Researcher: The starting design is an antibody Fv against a DUF4258 domain-containing protein.

Target: MKIKYTTHAEERISCRFIKKEWVRKAINNPDKTIDVKNGKKQAIKKINSDKISVIYAEENNEIVVVTVYWGE

Starting design: VH: QVQLVQSGAEVKKPGASVKVSCKASGYTFTEQGMHWVRQAPGQGLEWMGRINTKNGDTKYAPRLQDRVTMTRDTSTSTVYMELSSLRSEDTAVYYCARLNKKNLSLDYWGQGTTVTVSS VL: DVVMTQSPLSLPVTLGQPASISCKSSQSLTYAGVPTELNWFQQRPGQSPRRLIYEASNRDSGVPDRFSGSGSGTDFTLKISRVEAEDVGVYYCMQNLELPYTFGQGTRLEIK

Predicted structure:
């Protein structure tokens, strides 16, 4: 499934020093997935000694990353 | 003990440029961002821009975009802010402030650098 | 740009009494699934700003517990439960939802 990033998500990935590689791993092979508000999902993946959370929507056979942050 | 130590006060004439340095210590320089904020005498705080310390990417306030340049030197853990075509309204205290990558807030601030622009 | 509006701009307070500062944003600072993107800073006379509160309500390390932040959406409040002489200064809210980061005008707290 193709992964797209909002402008907001791109800025958050950059300023949080998160690699898009880690975002893709969280989406494709999460440790946990949670349904969150407005039909979005939260993918959680352990990265080093911490976790990242990826908030995304599924639209027309595509994944749209809305934001990414450290922790759950 | 995170510290941000800025270069000393500057007096400039209109039309000149100023370059302020901010040396970071007490943390891994390339793992937190750096922002610049200025404060004119008796006024509030104005965000000027930010630099990603790892890759050097910058974003600037639209009002300043044509005149401001931010750079960093990872070997000395130092960021620089240069403001060109100075005007009297650029008289201010200039602060560097560290971006905390987890909460994206400005958690440590330099001591400030006073730049006075006068004819 | 997100506009941040503080009130009051001048706040004279009697020692030992509570103080309350309001901050309003021109758009919601809440993004689904993430903490609110609002911060409070204190600037004592002649000093650099110091972060007090991040994510609307999280007190920074070393900040006394008489300081508290609350609010959501567009309306936020900083409270000082009992004002001390060392609290004199200017207080700023700041949004970090989007660039450029923007600050409120500042609230000058003075002891009367």
């Amino acid at each position: 499934m193709k992964i797209k990033y909002t402008t907001h998500a791109e800025e958050r990935i950059s300023c949080r020093f998160i690699k898009k590689e880690w975002v893709r791993k969280a989406i494709n092979n999460p440790d946990k997935t949670i349904d969150v508000k407005n039909g979005k999902k939260q993918a959680i993946k352990k990265i080093n000694s911490d976790k990242i959370s990826v908030i995304y929507a599924e639209e027309n056979n595509e994944i749209v990353v809305v934001t990414v942050y450290w922790g759950e | 003990q995170v510290q941000l130590v800025q270069s000393g006060a500057e007096v400039k004439k209109p039309g000149a440029s100023v370059k302020v340095s901010c040396k970071a210590s007490g943390y891994t320089f390339t793992e937190q961002g750096m922002h610049w904020v200025r404060q004119a005498p008796g006024q509030g705080l104005e965000w000027m821009g930010r630099i990603n310390t790892k890759n050097g990417d910058t974003k600037y306030a639209p009002r300043l975009q044509d005149r401001v340049t931010m750079t960093r030197d990872t070997s000395t853990s130092t960021v620089y802010m240069e403001l060109s075509s100075l005007r009297s309204e650029d008289t201010a205290v200039y602060y560097c402030a560290r971006l905390n990558k987890k909460n994206l807030s400005l958690d440590y601030w330099g001591q400030g650098t006073t730049v006075t622009v006068s004819s | 740009d997100v506009v941040m509006t503080q009130s009051p701009l001048s706040l004279p307070v009697t020692l030992g009494q509570p103080a309350s500062i309001s901050c309003k944003s021109s758009q919601s600072l809440t993004y689904a699934g993430v903490p609110t993107e609002l911060n409070w800073f204190q600037q004592r006379p002649g000093q650099s700003p110091r972060r007090l509160i991040y994510e609307a309500s999280n007190r920074d390390s070393g900040v006394p517990d008489r300081f508290s932040g609350s609010g959501s959406g567009t309306d936020f409040t900083l409270k000082i439960s009992r004002v001390e002489a060392e609290d004199v200064g200017v207080y700023y809210c700041m949004q970090n939802l989007e660039l450029p980061y923007t600050f409120g005008q500042g609230t000058r707290l003075e002891i009367k």

How does it sit?

Modeller: Heavy-chain Arg50, heavy-chain Lys102 and light-chain Glu37 form salt bridges with target Glu11, Asp50 and Arg12, respectively. Heavy-chain Leu104 lies against the target helix carrying Arg12. All structures and binding changes here are computed, with no confirming measurement. Numbering is sequential along each chain, and residues without a chain label are the target's.

Researcher: Heavy-chain Gln32 grazes Phe17, while heavy-chain Lys102 contacts Arg16, Asp50 and Trp70. Is heavy-chain Q32V/K102N an upgrade?

Modeller: No, a large predicted downgrade, with no reliable placement on the target. Losing the charge facing Asp50 may contribute, but neither substitution is isolated.

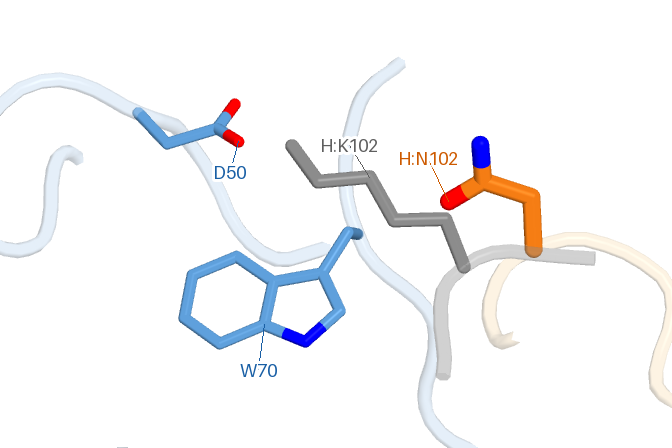
Heavy-chain K102N beside Asp50 and Trp70, with the old side chain gray, the new orange and target residues blue. These views use one predicted model apiece and draw its polar contacts as dashes; a bond that most other predictions lack is treated as absent in the text.

Researcher: Light-chain Val34 rests on Tyr69. Would you expect light-chain V34Y, with heavy-chain Q32Y beside Phe17, to destabilise the complex?

Modeller: Yes, it is predicted to be destabilised. Light-chain Tyr34 adds contact with Thr67, but heavy-chain Asn52 loses its hydrogen bond to Ser14. The larger rings may fit less comfortably.

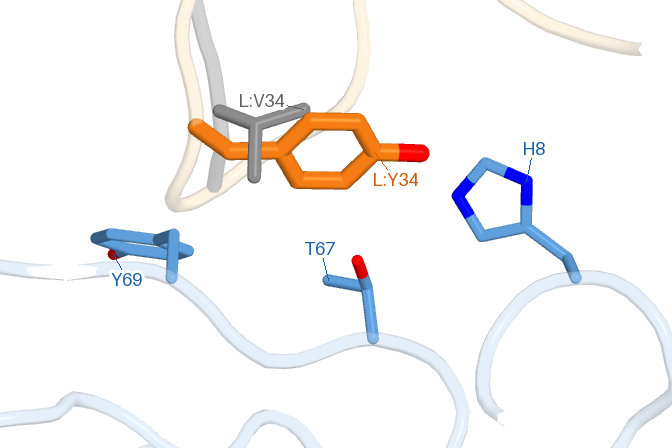
Light-chain V34Y with His8, Thr67 and Tyr69.

Researcher: Heavy-chain Thr53 brushes Phe17, and light-chain Glu37 pairs with Arg12. Is heavy-chain T53P with light-chain E37D tighter or looser?

Modeller: Much tighter in the prediction, making it the incumbent, the design to build on. Both contacts persist. The shorter acid may suit Arg12 better, or proline may stiffen its loop.

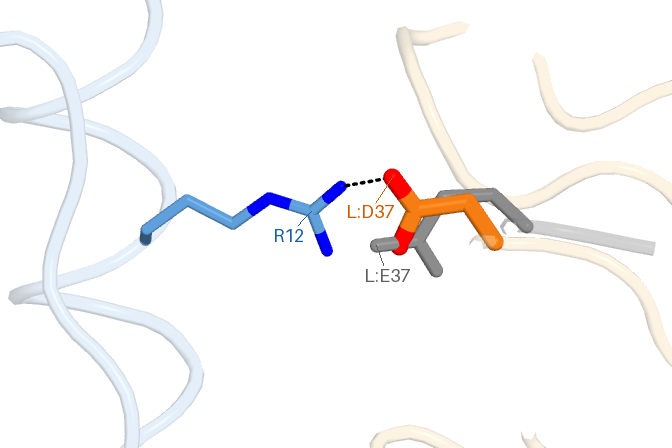
Light-chain E37D with Arg12.

Researcher: Heavy-chain Asn52 touches Phe17. Light-chain Pro35 meets Tyr69, light-chain Asp37 meets Arg12, and light-chain Glu98 has no lasting partner. How does heavy-chain N52H with light-chain P35N/D37E/E98Q affect binding?

Modeller: Predicted strength decreases. The histidine hydrogen-bonds to Ser14, but light-chain positions 33 and 35 lose Tyr69. That loss or the longer acid could be responsible.

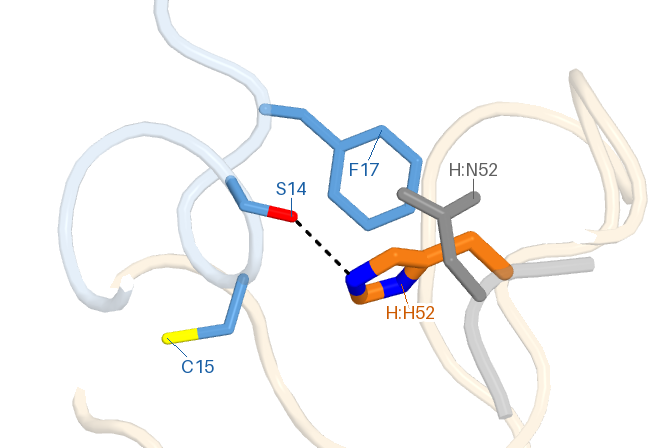
Heavy-chain N52H with Ser14, Cys15 and Phe17.

Researcher: Does light-chain E98Q alone, at that partnerless position, bind less well than the incumbent?

Modeller: No, about as well, as modelled. Glutamine also finds no steady partner, suggesting this charge is dispensable.

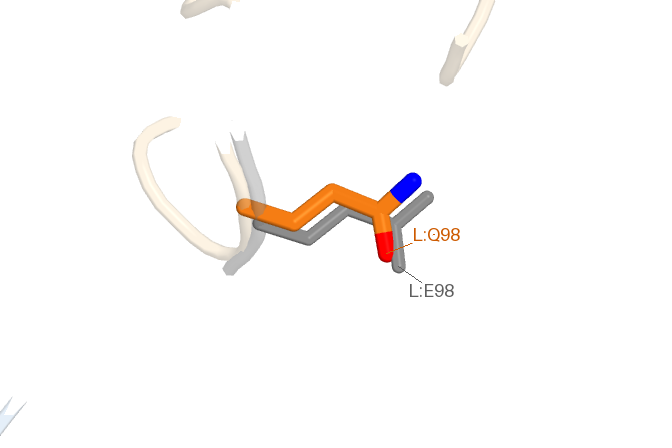
Light-chain E98Q, with no target residue nearby.

Researcher: Light-chain Asp37 pairs with Arg12. Is light-chain D37Q bad news?

Modeller: Yes, predicted binding suffers greatly. The salt bridge becomes a hydrogen bond, so Arg12 apparently needs a negative charge here.

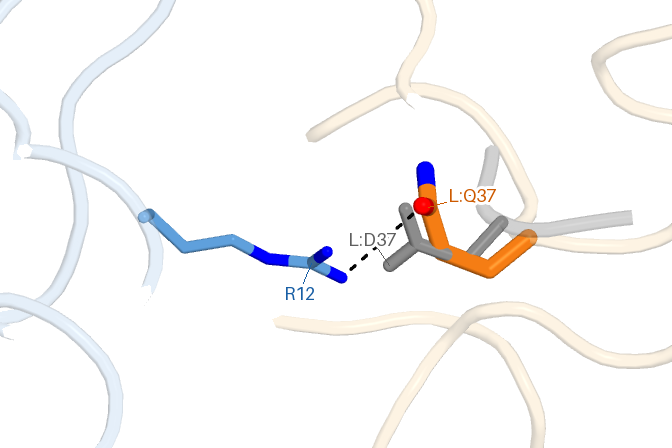
Light-chain D37Q with Arg12.

Researcher: Heavy-chain Q32N/K102R changes residues touching Phe17, Asp50 and Trp70. Light-chain P35R/A56V changes a Tyr69 contact and a noncontacting alanine. Together, an upgrade?

Modeller: No, a predicted downgrade. The replacements keep those contacts, but light-chain Ala32 loses target Lys37 and light-chain Gly33 loses Tyr69. Removing proline may reshape that loop.

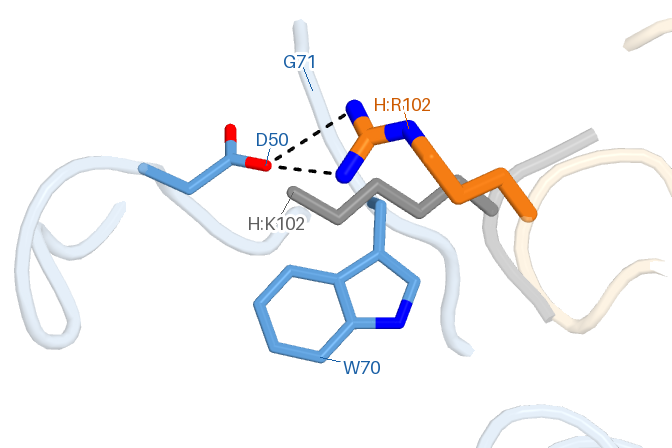
Heavy-chain K102R with Asp50, Trp70 and Gly71.

Researcher: Heavy-chain Asn52 touches Phe17, and light-chain Leu97's backbone hydrogen-bonds to His8 and Arg12. Would heavy-chain N52I with light-chain L97W destabilise the complex?

Modeller: No, computed stability stays about the same, despite added packing on Ser14 and His8. The backbone bonds survive, which may explain the tolerance for tryptophan.

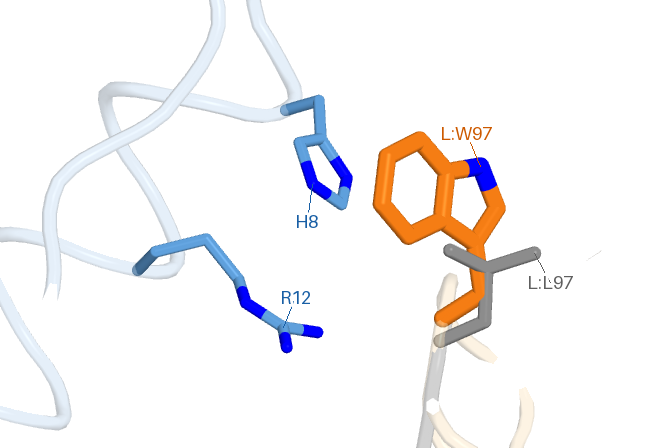
Light-chain L97W with His8 and Arg12.

Researcher: Is heavy-chain N52I alone, at that Phe17 contact, tighter or looser?

Modeller: Neither; predicted affinity roughly matches the incumbent's. Isoleucine lies against Cys15 and Phe17, so a polar side chain seems optional.

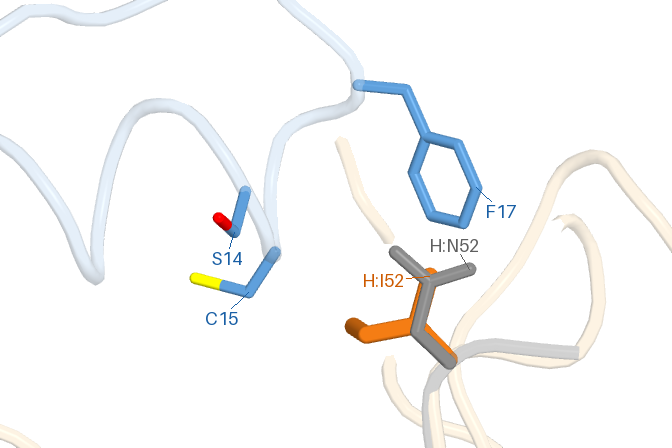
Heavy-chain N52I with Ser14, Cys15 and Phe17.

Researcher: Heavy-chain Gly33 skims Phe17, heavy-chain Lys102 pairs with Asp50, heavy-chain Leu104 covers the helix, and light-chain Tyr31 touches Lys40. What is the impact of heavy-chain G33R/K102A/L104I with light-chain Y31F?

Modeller: Computed binding strength drops sharply, and no dependable pose emerges. Removing Asp50's partner is again a suspect, as is crowding from the new arginine.

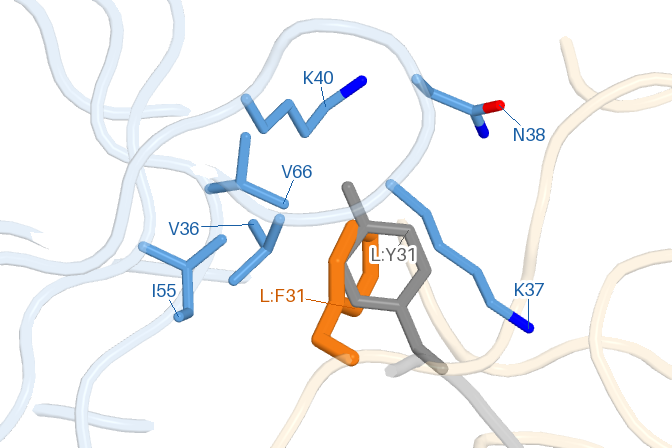
Light-chain Y31F with target Lys40, Ile55 and Val66.

Researcher: Heavy-chain Lys101 lies along Arg16 and Phe17, and light-chain Gly33's backbone bonds to Tyr69. Does heavy-chain K101W with light-chain G33M bind less well?

Modeller: Yes, far less well in the prediction. Methionine trades Tyr69 for Val36. Tryptophan reaches Trp70, possibly displacing heavy-chain Lys102, which loses both Trp70 and Asp50.

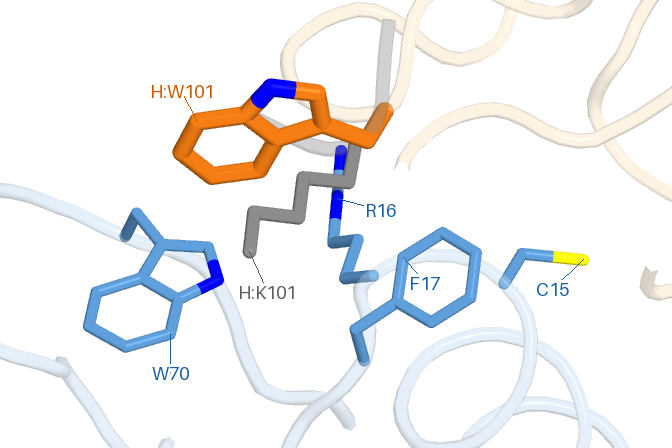
Heavy-chain K101W with Arg16, Phe17 and Trp70.

Researcher: Light-chain Asp60 makes no persistent target contact. Is light-chain D60A bad news?

Modeller: No, good news: predicted binding rises, and this becomes the incumbent. Alanine has no steady partner either. Heavy-chain Lys102 regains a backbone bond to Arg16, but the contacts don't explain how.

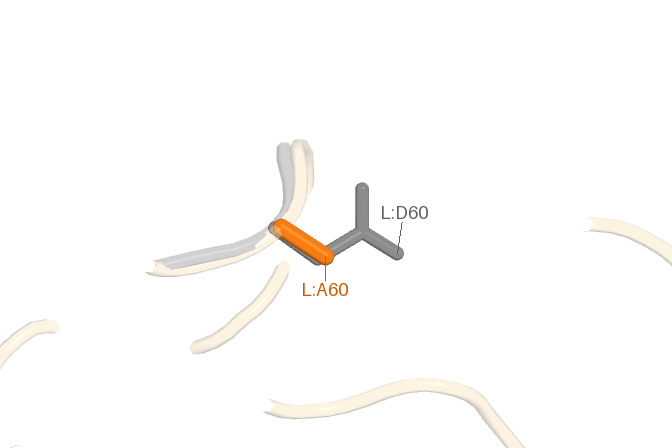
Light-chain D60A, with no target residue nearby.

Researcher: Heavy-chain N52H/K102R changes residues contacting Phe17, Arg16, Asp50 and Trp70. Light-chain P35L/N96T changes partners of Tyr69 and Arg12. Together, an upgrade?

Modeller: Yes, a predicted upgrade, and the new incumbent. Histidine hydrogen-bonds to Ser14's backbone, arginine and threonine preserve their positions' contacts, and leucine leaves Tyr69. Heavy-chain Lys101 gains a backbone bond to Arg16. A better grip on the helix may help, though no substitution earns individual credit.

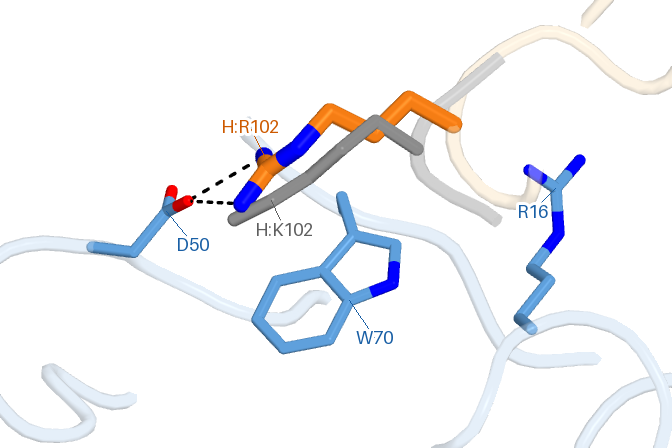
Heavy-chain K102R with Arg16, Asp50 and Trp70.

Researcher: Heavy-chain Glu31 grazes Phe17. Light-chain Val34 touches Ile55 and Tyr69, light-chain Asp37 pairs with Arg12, and light-chain Tyr101 brushes Cys15. Would heavy-chain E31D with light-chain V34L/D37K/Y101R destabilise the complex?

Modeller: Yes, destabilisation is expected. The new arginine pairs with Glu11, which heavy-chain Arg50 loses. It also sits near Arg12, and the lysine near Arg16, suggesting repulsion where there was attraction.

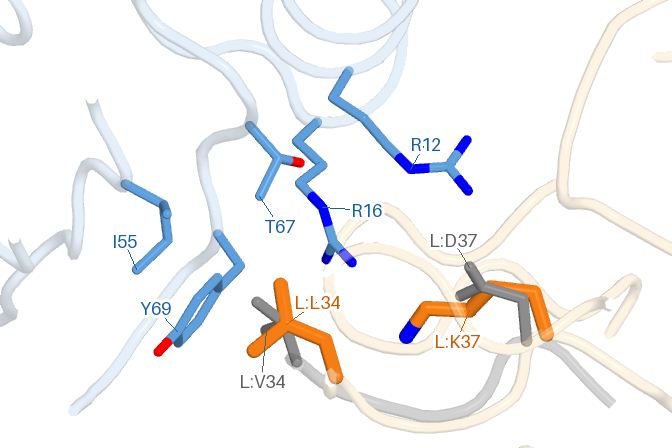
Light-chain V34L/D37K with Arg12, Arg16, Ile55 and Tyr69.

Researcher: Heavy-chain Gln32 and heavy-chain Gly33 skim Phe17, heavy-chain Lys101 holds Arg16 and Phe17, and light-chain Thr96 bonds to Arg12. Is heavy-chain Q32S/G33N/K101Y with light-chain T96N tighter or looser?

Modeller: Looser, as modelled. Heavy-chain Asn33 meets Cys15 and Phe17, and the tyrosine reaches Trp70. However, heavy-chain positions 101 and 102 lose their backbone bonds to Arg16, perhaps outweighing that packing.

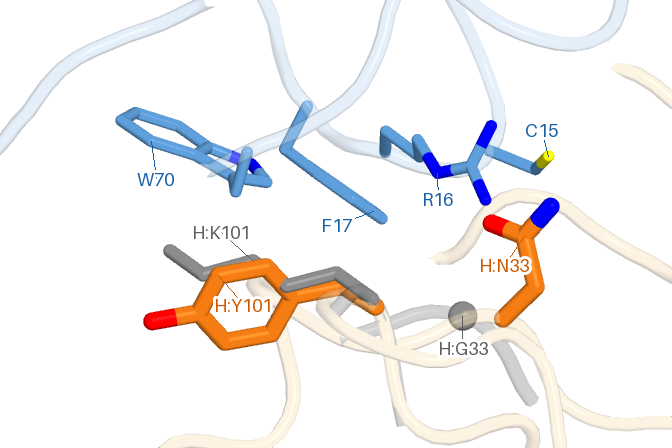
Heavy-chain G33N/K101Y with Cys15, Arg16, Phe17 and Trp70.

Researcher: Heavy-chain H52N/K101Y/R102K changes partners of Ser14, Arg16 and Asp50, and light-chain T96N a partner of Arg12. What is their combined impact?

Modeller: Predicted strength decreases. The Asp50 bridge survives, but heavy-chain positions 52 and 101 lose their hydrogen bonds to Ser14 and Arg16, a plausible cause.

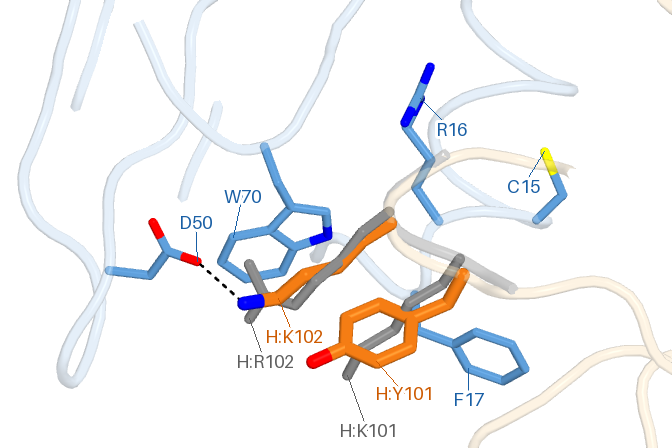
Heavy-chain K101Y/R102K with Arg16, Phe17, Asp50 and Trp70.

Researcher: Heavy-chain Leu104 nestles against Arg12, Cys15 and Arg16. Does heavy-chain L104H bind less well?

Modeller: Yes, predicted binding is far weaker. Histidine keeps Arg12 and Cys15 but loses Arg16. A polar ring probably fits the arginines' hydrocarbon stems less well than leucine.

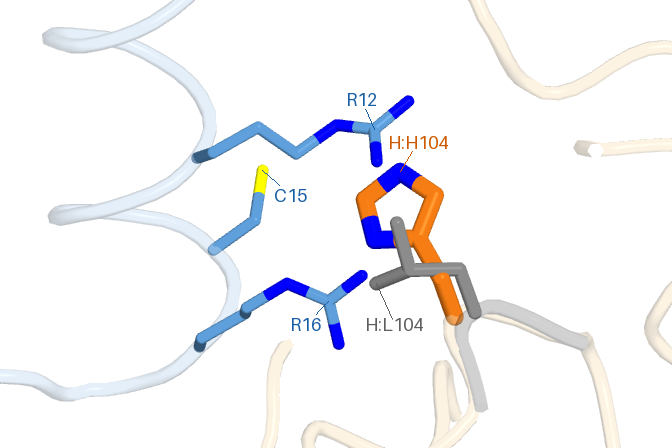
Heavy-chain L104H with Arg12, Cys15 and Arg16.

Researcher: Which design is best overall?

Modeller: The one carrying heavy-chain N52H/T53P/K102R and light-chain P35L/E37D/D60A/N96T. It is predicted to bind far better than the start, with a confidently modelled interface.

Final design: VH: QVQLVQSGAEVKKPGASVKVSCKASGYTFTEQGMHWVRQAPGQGLEWMGRIHPKNGDTKYAPRLQDRVTMTRDTSTSTVYMELSSLRSEDTAVYYCARLNKRNLSLDYWGQGTTVTVSS VL: DVVMTQSPLSLPVTLGQPASISCKSSQSLTYAGVLTDLNWFQQRPGQSPRRLIYEASNRASGVPDRFSGSGSGTDFTLKISRVEAEDVGVYYCMQTLELPYTFGQGTRLEIK

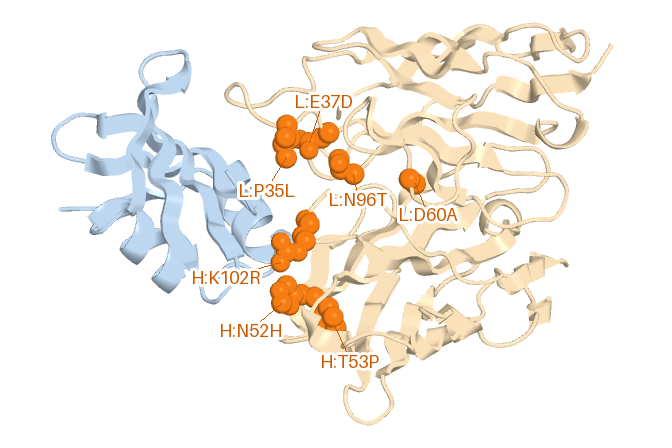
The final complex, with the target pale blue, the binder pale orange and side chains differing from the start as orange spheres.

Researcher: What does this target want from a binder?

Modeller: The predictions most clearly favor an acid at light-chain 37 facing Arg12, probably aspartate, and a nonpolar leucine at heavy-chain 104 against the helix. Single substitutions support both, as well as alanine over aspartate at light-chain 60.

Combined substitutions suggest keeping a positive residue at heavy-chain 102 for Asp50 and Trp70, and lysine at heavy-chain 101 along Arg16 and Phe17. Heavy-chain 52 is more permissive, with histidine offering a bond to Ser14. Heavy-chain Arg50 pairs with Glu11, while light-chain Tyr31 and light-chain Val34 cover the target's strands, though their individual contributions are untested.

The predictions disfavor a neutral or positive residue at light-chain 37 and histidine at heavy-chain 104. Less certainly, they argue against aromatic rings at heavy-chain 101 and removing the charge at heavy-chain 102.